# Side-chain changes in a nanobody against a DUF721 domain-containing protein

The starting design is a 126-residue nanobody (VHH) directed at a DUF721 domain-containing protein from Atribacterota. The target sequence may represent a single domain of that protein.

Starting design: QVQLVESGGGLVQPGGSLRLSCAASGFTFSPYTDITMGWFRQAPGQGLEAVAAISLSNGNTYYADSVKGRFTISRDNSKNTLYLQMNSLRAEDTAVYYCAALEFRTGRYPTVRMYWGQGTLVTVSS

Target: MIKLKLEPVPYRYHEKVFVYWEYELEDLLSLCFFPFSSLSTFLTESVGKETGSSTEIHLVCEDKRIKIWLPVNRFSDDLFKKIDEILKENIRILIEEVMF

Predicted complex (target, then binder):
């Protein structure tokens, strides 16, 4: 399963402000993350499909973490909760229905 | 059809070494398909533990903390075979070892699939 490790915080990169947060991954999921680009792309596409916002939501899996950021003007508590639910459900399916 | 066949398990004394092999066949490769292969283990009365993995696309590796420095994962592309070299074996390494492959497909309909071998028993005992 995944666990929220860093609550959403402001993040400045060049002239833009983003909201950034992280999840910690269990060791079993670390096996699934060593093709980082594939899992990152899979989760990014799943989040984008379910929220309708794929081009503005950035997601990277690295260092046993899922790292997420999006422009501050696109962030809301409702969007955060939706992304959180989508990620937890996709990881649950991966572990419980794909791997076993 | 994807098939994974493990071999190389057996009885070994503590401090000894053993090399596991996994022969893989039947994968479909494309720019939209990535595969990570690796080893899981399950000791009697215990849950499943991820041991080591390697990405077939970039060669990046993963090791569980319990095996770092003792186990080495590698592959031989010419033989389509995955290896796990296990050195400095301990009694707690006793388990059934499973070869596994995790297939990610990206694009319009993203999917993920998992393939398992039958397992090979490793016993570390005096």
């Amino acid at each position: 399963m995944i666990k929220l490790k860093l609550e959403p915080v402001p993040y400045r990169y060049h002239e833009k402000v983003f909201v950034y947060w992280e999840y910690e991954l269990e060791d079993l999921l670390s096996l699934c993350f060593f093709p980082f680009s594939s899992l990152s792309t899979f989760l990014t596409e799943s989040v984008g499909k379910e929220t309708g916002s794929s081009t503005e939501i950035h997601l990277v899996c690295e260092d046993k973490r899922i790292k997420i950021w999006l422009p501050v003007n696109r962030f809301s508590d409702d969007l955060f909760k939706k992304i959180d639910e989508i990620l937890k459900e996709n990881i649950r399916i991966l572990i419980e229905e794909v791997m076993f | 059809q994807v098939q994974l066949v493990e071999s190389g398990g057996g009885l070994v004394q503590p401090g000894g070494s053993l090399r596991l092999s996994c022969a893989a066949s039947g994968f479909t490769f494309s720019p939209y398909t990535d595969i990570t292969m690796g080893w899981f283990r399950q000791a009697p009365g215990q849950g499943l533990e991820a041991v080591a993995a390697i990405s077939l696309s970039n060669g990046n590796t993963y090791y569980a903390d319990s095996v770092k420095g003792r186990f080495t994962i590698s592959r031989d592309n010419s033989k389509n075979t995955l290896y796990l070299q296990m050195n400095s074996l301990r009694a707690e390494d006793t388990a059934v070892y499973y070869c596994a492959a995790l297939e990610f497909r990206t694009g319009r309909y993203p999917t993920v699939r998992m393939y398992w071998g039958q397992g090979t028993l490793v016993t570390v005992s005096s």

All structures and binding outcomes here are computed predictions, with no measurements behind them. Numbering runs sequentially along each chain and follows no antibody scheme.

The binder's CDR3 lies against target helices. Its Phe104 meets target Ser38, Leu39 and Phe42, while its Val112 and Met114 together cover target Leu94, Val98 and Met99. CDR1 and CDR2 sit around the target loop from Cys32 to Pro35, and binder Asp34 hydrogen-bonds to target Ser38. Framework residues add mostly hydrophobic contacts with target Leu31, Met99 and Phe100.

Each trial is built on and compared with the reference, meaning the best design so far.

## Trial 1: A53L/Y62M/R105V/R113F

In CDR2, Ala53 has no steady contact and Tyr62 rests on target Ser30 and Phe34. In CDR3, Arg105 and Arg113 graze target Phe42 and Val98, respectively.

Swapping in these changes is predicted to leave the nanobody a weaker binder. No reliable pose emerges, so contacts cannot explain the loss.

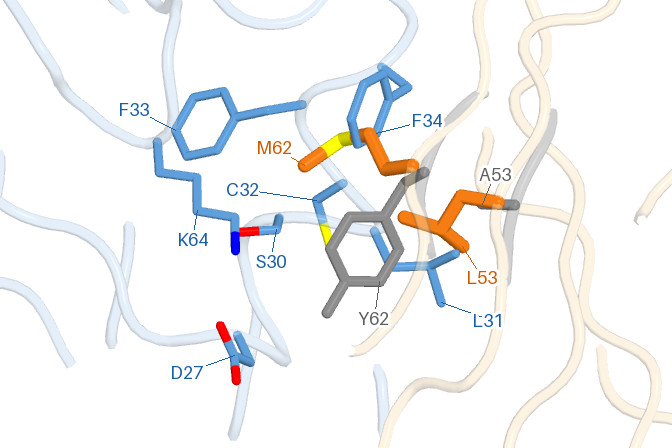
Y62M and A53L laid onto the reference pose, with old side chains in gray, new ones in orange and target residues, including Ser30 and Phe34, in blue. Throughout, dashed lines are the polar contacts of just the one model drawn; the text follows the consensus of the predictions, so the two can differ.

## Trial 2: A53L/T61L/T106Q/G107K

Ala53 and Thr61 in CDR2 make no consistent contact. In CDR3, Thr106 lies against target Thr41, and the Gly107 backbone hydrogen-bonds to target Glu45.

The computed annotation for this set is affinity-reducing. The variant cannot be placed with confidence. Losing glycine could restrict the shape of CDR3, but that change is not isolated.

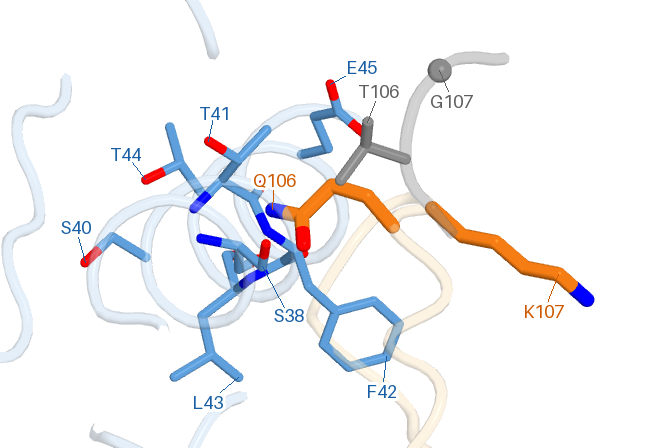
T106Q and G107K laid onto the reference pose, near target Thr41 and Glu45.

## Trial 3: A53W/S55W/N60I/G107Y

In CDR2, Ser55 touches target Pro35, while Ala53 and Asn60 have no steady partner. Gly107 supplies the CDR3 backbone bond to target Glu45.

These changes leave the nanobody a weaker binder in the prediction. Its pose is uncertain, though so much added bulk may be hard to accommodate.

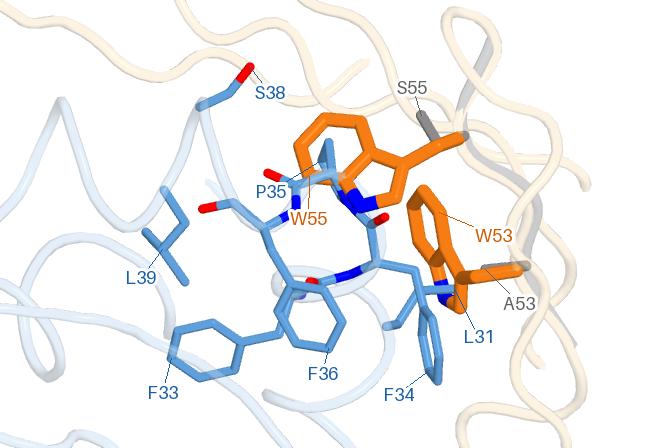
S55W and A53W laid onto the reference pose, beside target Phe33, Phe34 and Pro35.

## Trial 4: T36Y/A53M/N58Y/T111R

Thr36 in CDR1 rests on target Pro35, and Thr111 in CDR3 brushes target Phe42. Ala53 and Asn58 in CDR2 lack stable contacts.

The combination is a predicted loss for binding. Without a dependable pose, the loss cannot be traced to any one of the larger side chains.

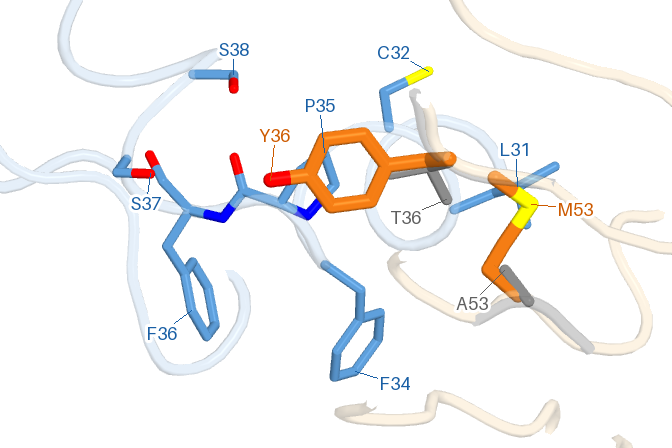
T36Y and A53M laid onto the reference pose, near target Phe34 and Pro35.

## Trial 5: T36N/S55E/R108I/P110V

Thr36 in CDR1 and Ser55 in CDR2 both meet target Pro35. In CDR3, Pro110 sits against target Phe42, and Arg108 has no regular contact.

Once these changes are made, the nanobody is expected to bind more loosely, so the starting design remains the reference. The new contacts are unresolved. Replacing proline might make CDR3 less rigid, but the other changes could equally be responsible.

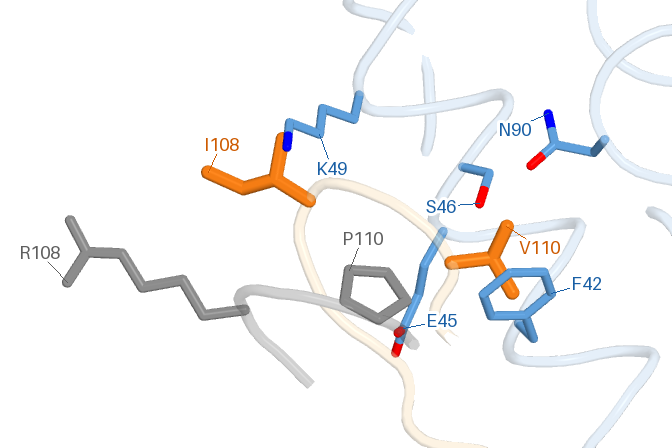
P110V and R108I laid onto the reference pose, near target Phe42 and Glu45.

## Trial 6: T106I/Y109D/V112W/R113I

All these positions lie in CDR3. Thr106 touches target Thr41, and Val112 sits on target Leu94 and Val98. Tyr109 and Arg113 only skim target Lys49 and Val98, respectively.

In the prediction, this variant looks like a far better binder than the reference, and all four changes are carried forward.

Binder Trp112 keeps the valine's partners and extends to target Phe34, Pro35, Leu39, Asn90 and Ile93, with a hydrogen bond to the Asn90 backbone. Binder Ile106 meets target Ser38 and Thr41, while Asp109 and Ile113 make no steady contact. The pose shifts, giving binder Asp34 a bond to the backbone of target Ser38 and bringing binder Tyr62 against target Leu31 and Cys32. Tryptophan's broad ring and NH donor plausibly suit this largely hydrophobic patch, although this trial alone cannot assign the credit.

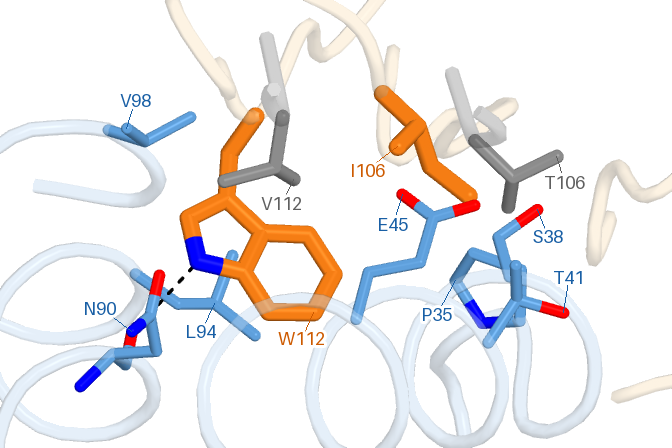
V112W and T106I with target Pro35, Thr41, Asn90, Leu94 and Val98.

## Trial 7: P110N/T111S/W112V/I113R

In CDR3 of the new reference, Pro110 contacts target Phe42, and Trp112 spans the patch from target Pro35 to Val98. Binder Thr111 and Ile113 have no lasting contacts.

Swapping in this set is predicted to make the nanobody a far weaker binder. No trustworthy pose results. Removal of the tryptophan is a likely contributor, but its effect is mixed with the others.

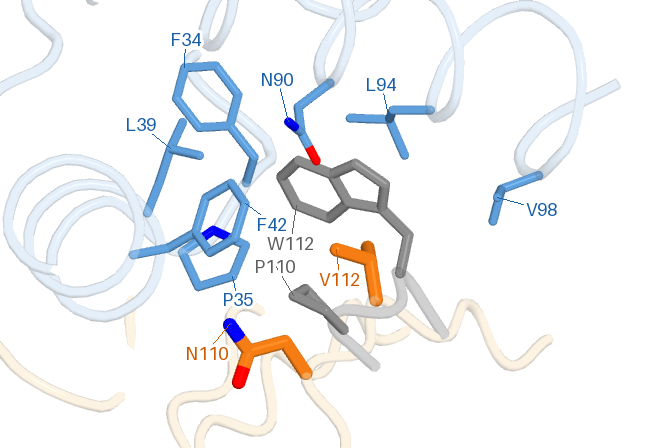
W112V and P110N laid onto the reference pose, with target Pro35, Phe42 and Leu94.

## Trial 8: G38E/Y62M/A100I/W112Y

Gly38 in CDR1 and Ala100 in CDR3 lightly touch target Phe33. Tyr62 in CDR2 lies on target Leu31 and Cys32 and hydrogen-bonds to the backbone of target Cys61. Binder Trp112 occupies its hydrophobic patch.

The predicted annotation is strongly affinity-reducing. The binder sits differently, with Tyr112 against target Glu97 and Met62 against target Leu29, Phe33 and Phe100. Its Glu38 and Ile100 find no steady partners. Together, the changes appear to undo the reference packing.

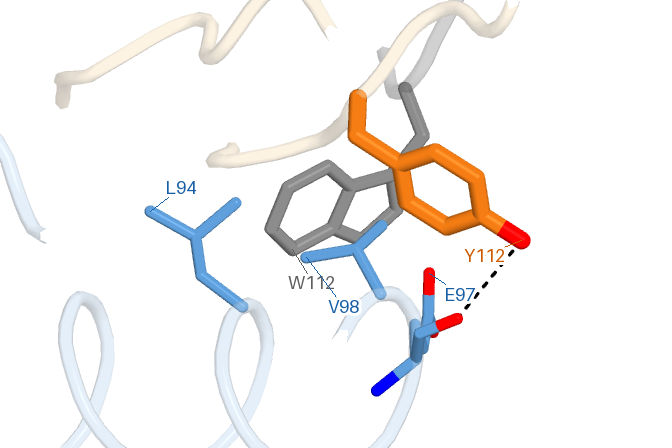
W112Y near target Leu94, Glu97 and Val98, with the reference binder laid onto the new pose.

## Trial 9: G38S

Gly38 in CDR1, in marginal contact with target Phe33, gains a small polar side chain.

G38S leaves the nanobody a weaker predicted binder. The serine still only grazes target Phe33, while binder Pro110 loses target Phe42 and binder Met114 loses target Phe33. A hydroxyl may disturb these nonpolar surroundings without adding useful packing.

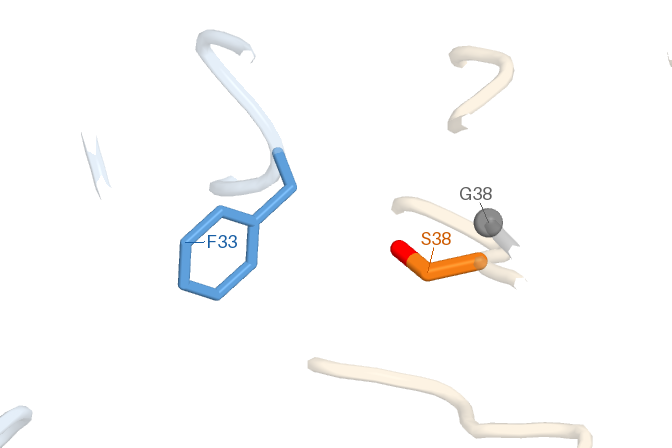
G38S beside target Phe33.

## Trial 10: W112L

Trp112 in CDR3 bridges the target's Phe34 and Pro35 to its helical Ile93, Leu94 and Val98, and bonds to its Asn90 backbone.

W112L is a large predicted loss for binding. The pose changes, and Leu112 rests on target Glu97. Hydrophobicity alone seems insufficient, since leucine has neither the reach of tryptophan nor a side-chain hydrogen-bond donor.

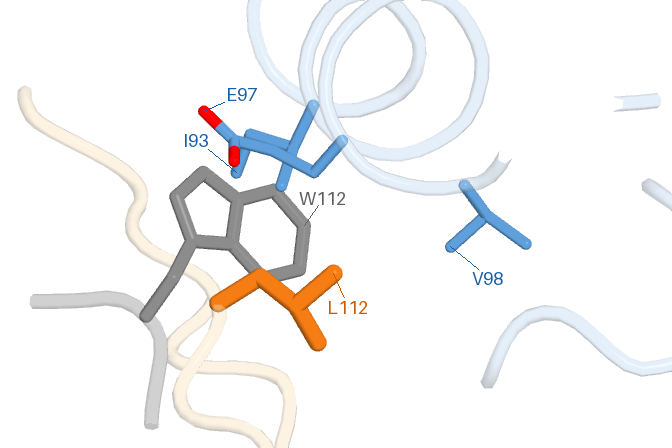
W112L near target Ile93, Glu97 and Val98, with the reference binder laid onto the new pose.

## Trial 11: D34M

Asp34 in CDR1 touches target Pro35 and hydrogen-bonds to both the side chain and backbone of target Ser38.

Once methionine is in place, the nanobody is modelled to bind more loosely. Binder Met34 contacts target Phe33 and Pro35 in a different pose, and the hydrogen bonds are gone. The new nonpolar contact probably fails to replace the carboxylate's directional interactions.

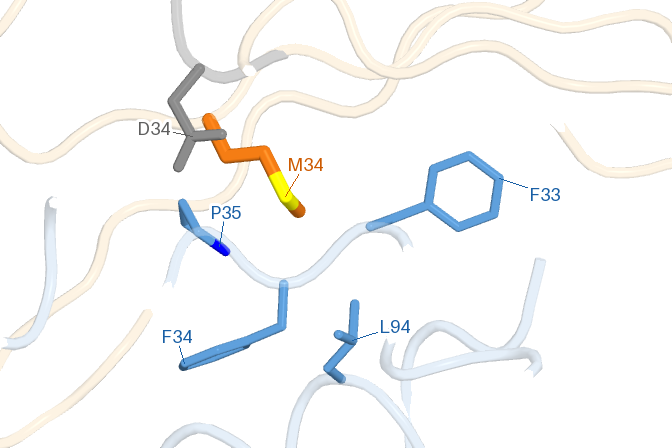
D34M near target Phe33 and Pro35, with the reference binder laid onto the new pose.

## Trial 12: D34I/G38A/Y62F/F104V

In CDR1, Asp34 bonds to target Ser38 and Gly38 skims target Phe33. Tyr62 in CDR2 meets target Leu31, Cys32 and the Cys61 backbone. Phe104 in CDR3 covers target Ser38, Leu39 and Phe42.

As computed, the variant looks like a far worse binder than the reference. Its placement is unclear. The set removes hydrogen-bonding groups and an aromatic ring together, and their separate costs are unknown.

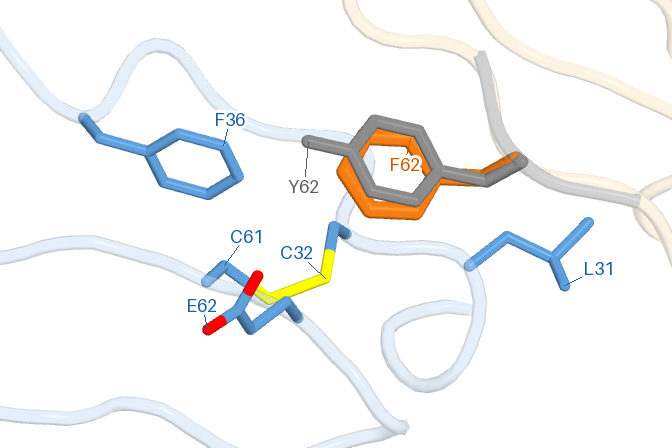
Y62F laid onto the reference pose, with target Leu31, Cys32 and Cys61.

## Trial 13: W112V

This change alone returns CDR3 position 112 to valine, removing the ring that reaches from target Pro35 to Leu94 and Val98.

Swapping valine back in is expected to leave a far weaker binder. Val112 touches target Glu97 in an altered pose. The other trial 6 changes remain, so the predicted gain there appears to depend heavily on tryptophan.

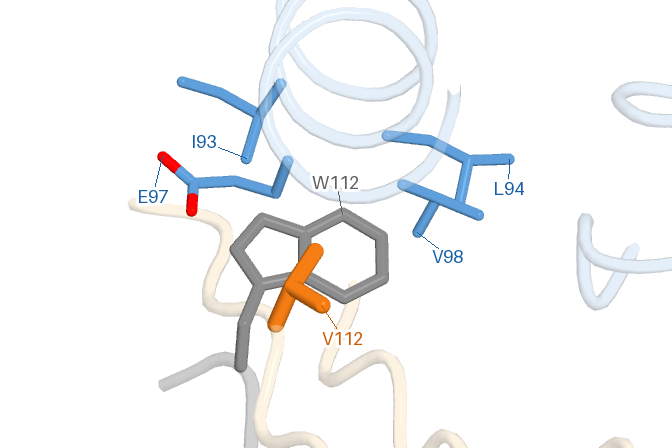
W112V near target Leu94, Glu97 and Val98, with the reference binder laid onto the new pose.

## Trial 14: L102R

Leu102 in CDR3 nestles among target Phe33, Phe34, Pro35 and Leu94.

The computed annotation for L102R is affinity-reducing. In a different pose, Arg102 hydrogen-bonds to the backbone of target Phe33 and contacts target Leu94 and Phe100. A charged group is probably a poor match for the leucine's nonpolar site, despite the new bond.

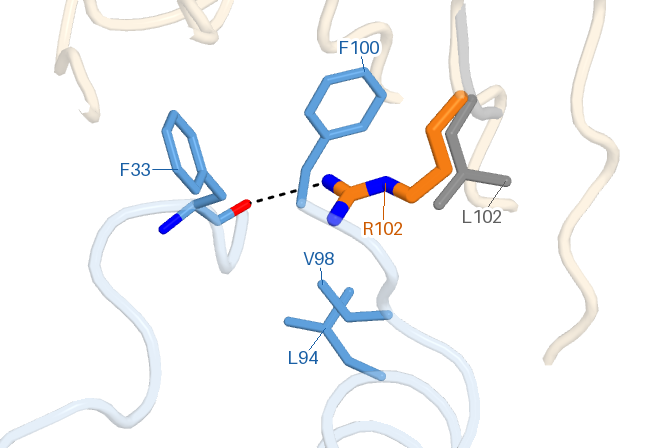
L102R near target Phe33, Leu94 and Phe100, with the reference binder laid onto the new pose.

## Trial 15: W112Y

Tyrosine, now as a lone change, replaces the CDR3 tryptophan that covers the patch around target Leu94 and bonds to the target Asn90 backbone.

W112Y leaves the nanobody a far weaker binder by prediction. No convincing pose is found. Aromatic character is apparently not enough, perhaps because tyrosine's ring is smaller and its donor is placed differently.

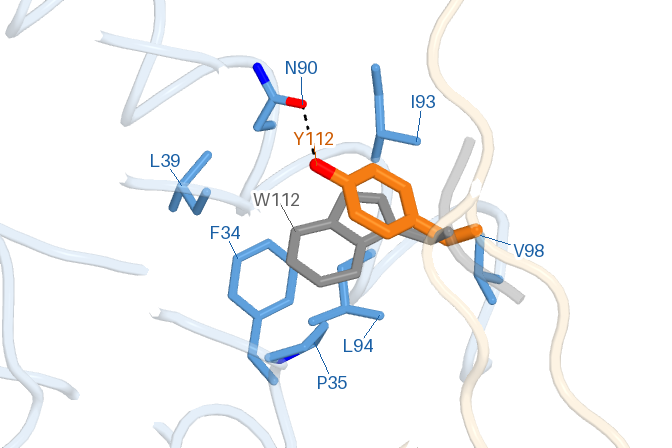
W112Y with target Pro35, Asn90, Ile93 and Leu94.

## Trial 16: I106T

Ile106 in CDR3, which lies against target Ser38 and Thr41, reverts to threonine.

I106T is predicted to be roughly binding-neutral, and the reference keeps isoleucine. Thr106 only brushes target Ser38 and Phe42, which suggests that the isoleucine's packing contributes little.

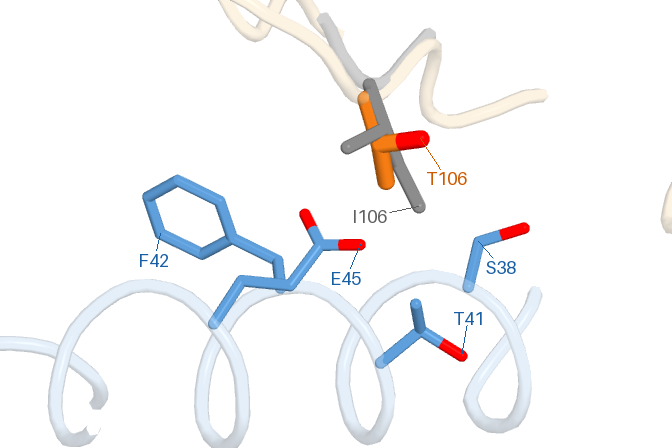
I106T with target Ser38, Thr41 and Phe42.

## Trial 17: W112R

Arginine replaces Trp112 in CDR3, whose neighbors include target Leu39, Ile93, Leu94 and Val98.

Once this change is made, the nanobody is predicted to bind far more loosely. Its position on the target is undetermined. Arginine is long and can donate hydrogen bonds, but its charge and flexibility likely suit this hydrophobic patch poorly.

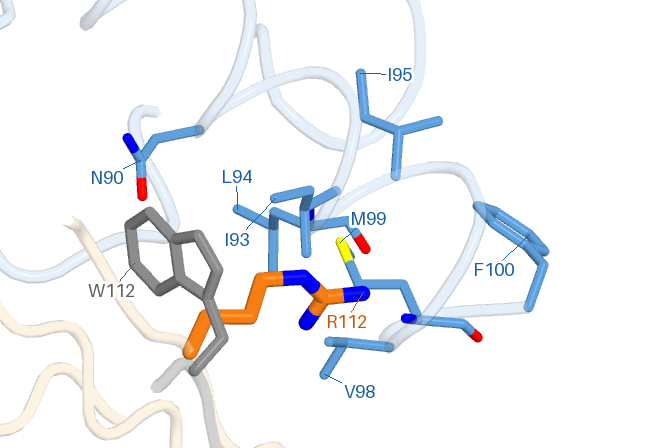
W112R laid onto the reference pose, near target Asn90, Leu94 and Val98.

## Trial 18: G38M

Gly38 in CDR1, which scarcely reaches target Phe33, gains a long nonpolar side chain.

The G38M variant looks like a better binder than the reference in the prediction, and it becomes the new reference.

Binder Met38 lies against target Met99, and contacts with the target loop rearrange. Binder Thr36 trades its packing and backbone bond at target Phe34 for a bond to the Phe33 backbone. Binder Ser55 gains target Phe33, binder Asn58 bonds to the backbone of target Cys32, and binder Phe40 loses target Leu28. Methionine probably offers a hydrophobic reach that glycine and serine lack, though the rearranged contacts may also contribute.

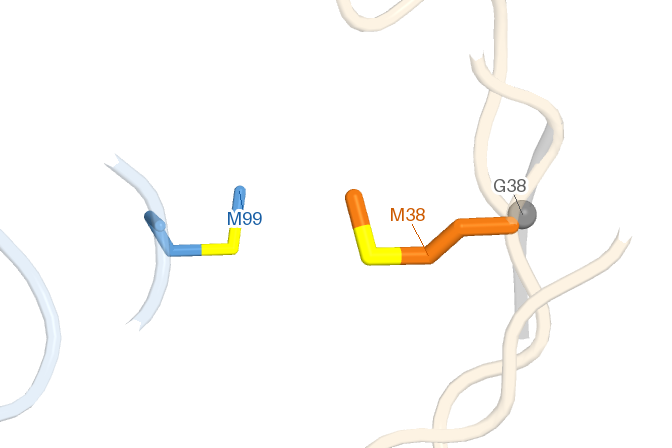
G38M beside target Met99, with the earlier binder laid onto the new pose.

## Trial 19: N58V

Asn58 in CDR2 now hydrogen-bonds to the backbone of target Cys32.

Swapping in valine is predicted to leave a weaker binder, so asparagine stays. Val58 makes no consistent contact. Its side chain cannot form a hydrogen bond, which likely accounts for the loss.

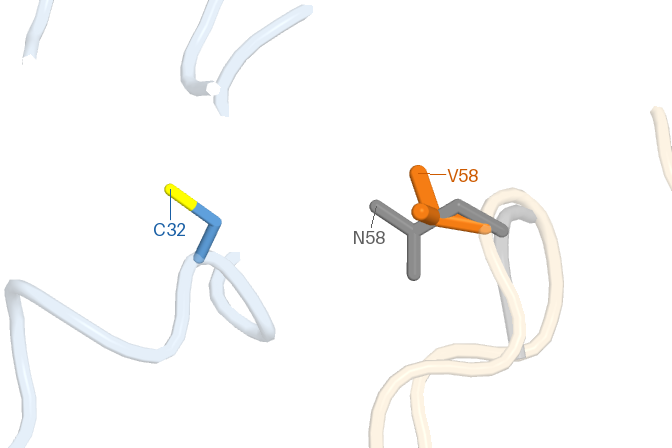
N58V beside target Cys32.

## The design carrying G38M/T106I/Y109D/V112W/R113I

The best design overall is the trial 18 variant, which adds G38M to the trial 6 changes. It is predicted to bind far better than the starting design, and its interface is modelled with moderate confidence.

Final design: QVQLVESGGGLVQPGGSLRLSCAASGFTFSPYTDITMMWFRQAPGQGLEAVAAISLSNGNTYYADSVKGRFTISRDNSKNTLYLQMNSLRAEDTAVYYCAALEFRIGRDPTWIMYWGQGTLVTVSS

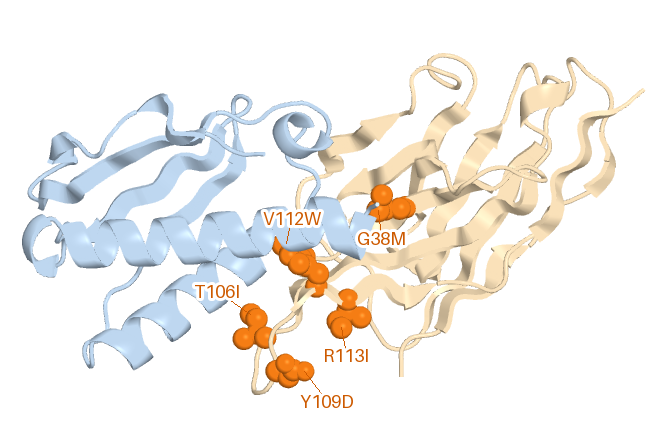
The whole final complex, with the target in pale blue, the binder in pale orange and side chains that differ from the start as orange spheres.

## What this target wants from a binder

The predictions most strongly favor tryptophan at binder position 112, covering target Pro35, Ile93, Leu94 and Val98 and bonding to the Asn90 backbone. Valine, leucine, tyrosine and arginine each bring a large predicted loss. Nonpolar side chains are also favored at binder position 102, where leucine meets target Phe34, Pro35 and Leu94, and at position 38, where methionine reaches target Met99.

Around this hydrophobic center, the predictions favor short polar side chains that form hydrogen bonds: binder Asp34 with target Ser37 and Ser38, and binder Asn58 with target Cys32. Binder Tyr62, Phe104 and Pro110 also line the interface, but they change only in combinations, so their individual value is uncertain. Position 106 accepts isoleucine or threonine, and binder Asp109 and Ile113 have no demonstrated role.

The predictions argue against replacing the binder's Trp112, placing arginine at 102 or serine at 38, and trading the hydrogen bonds at 34 and 58 for nonpolar side chains.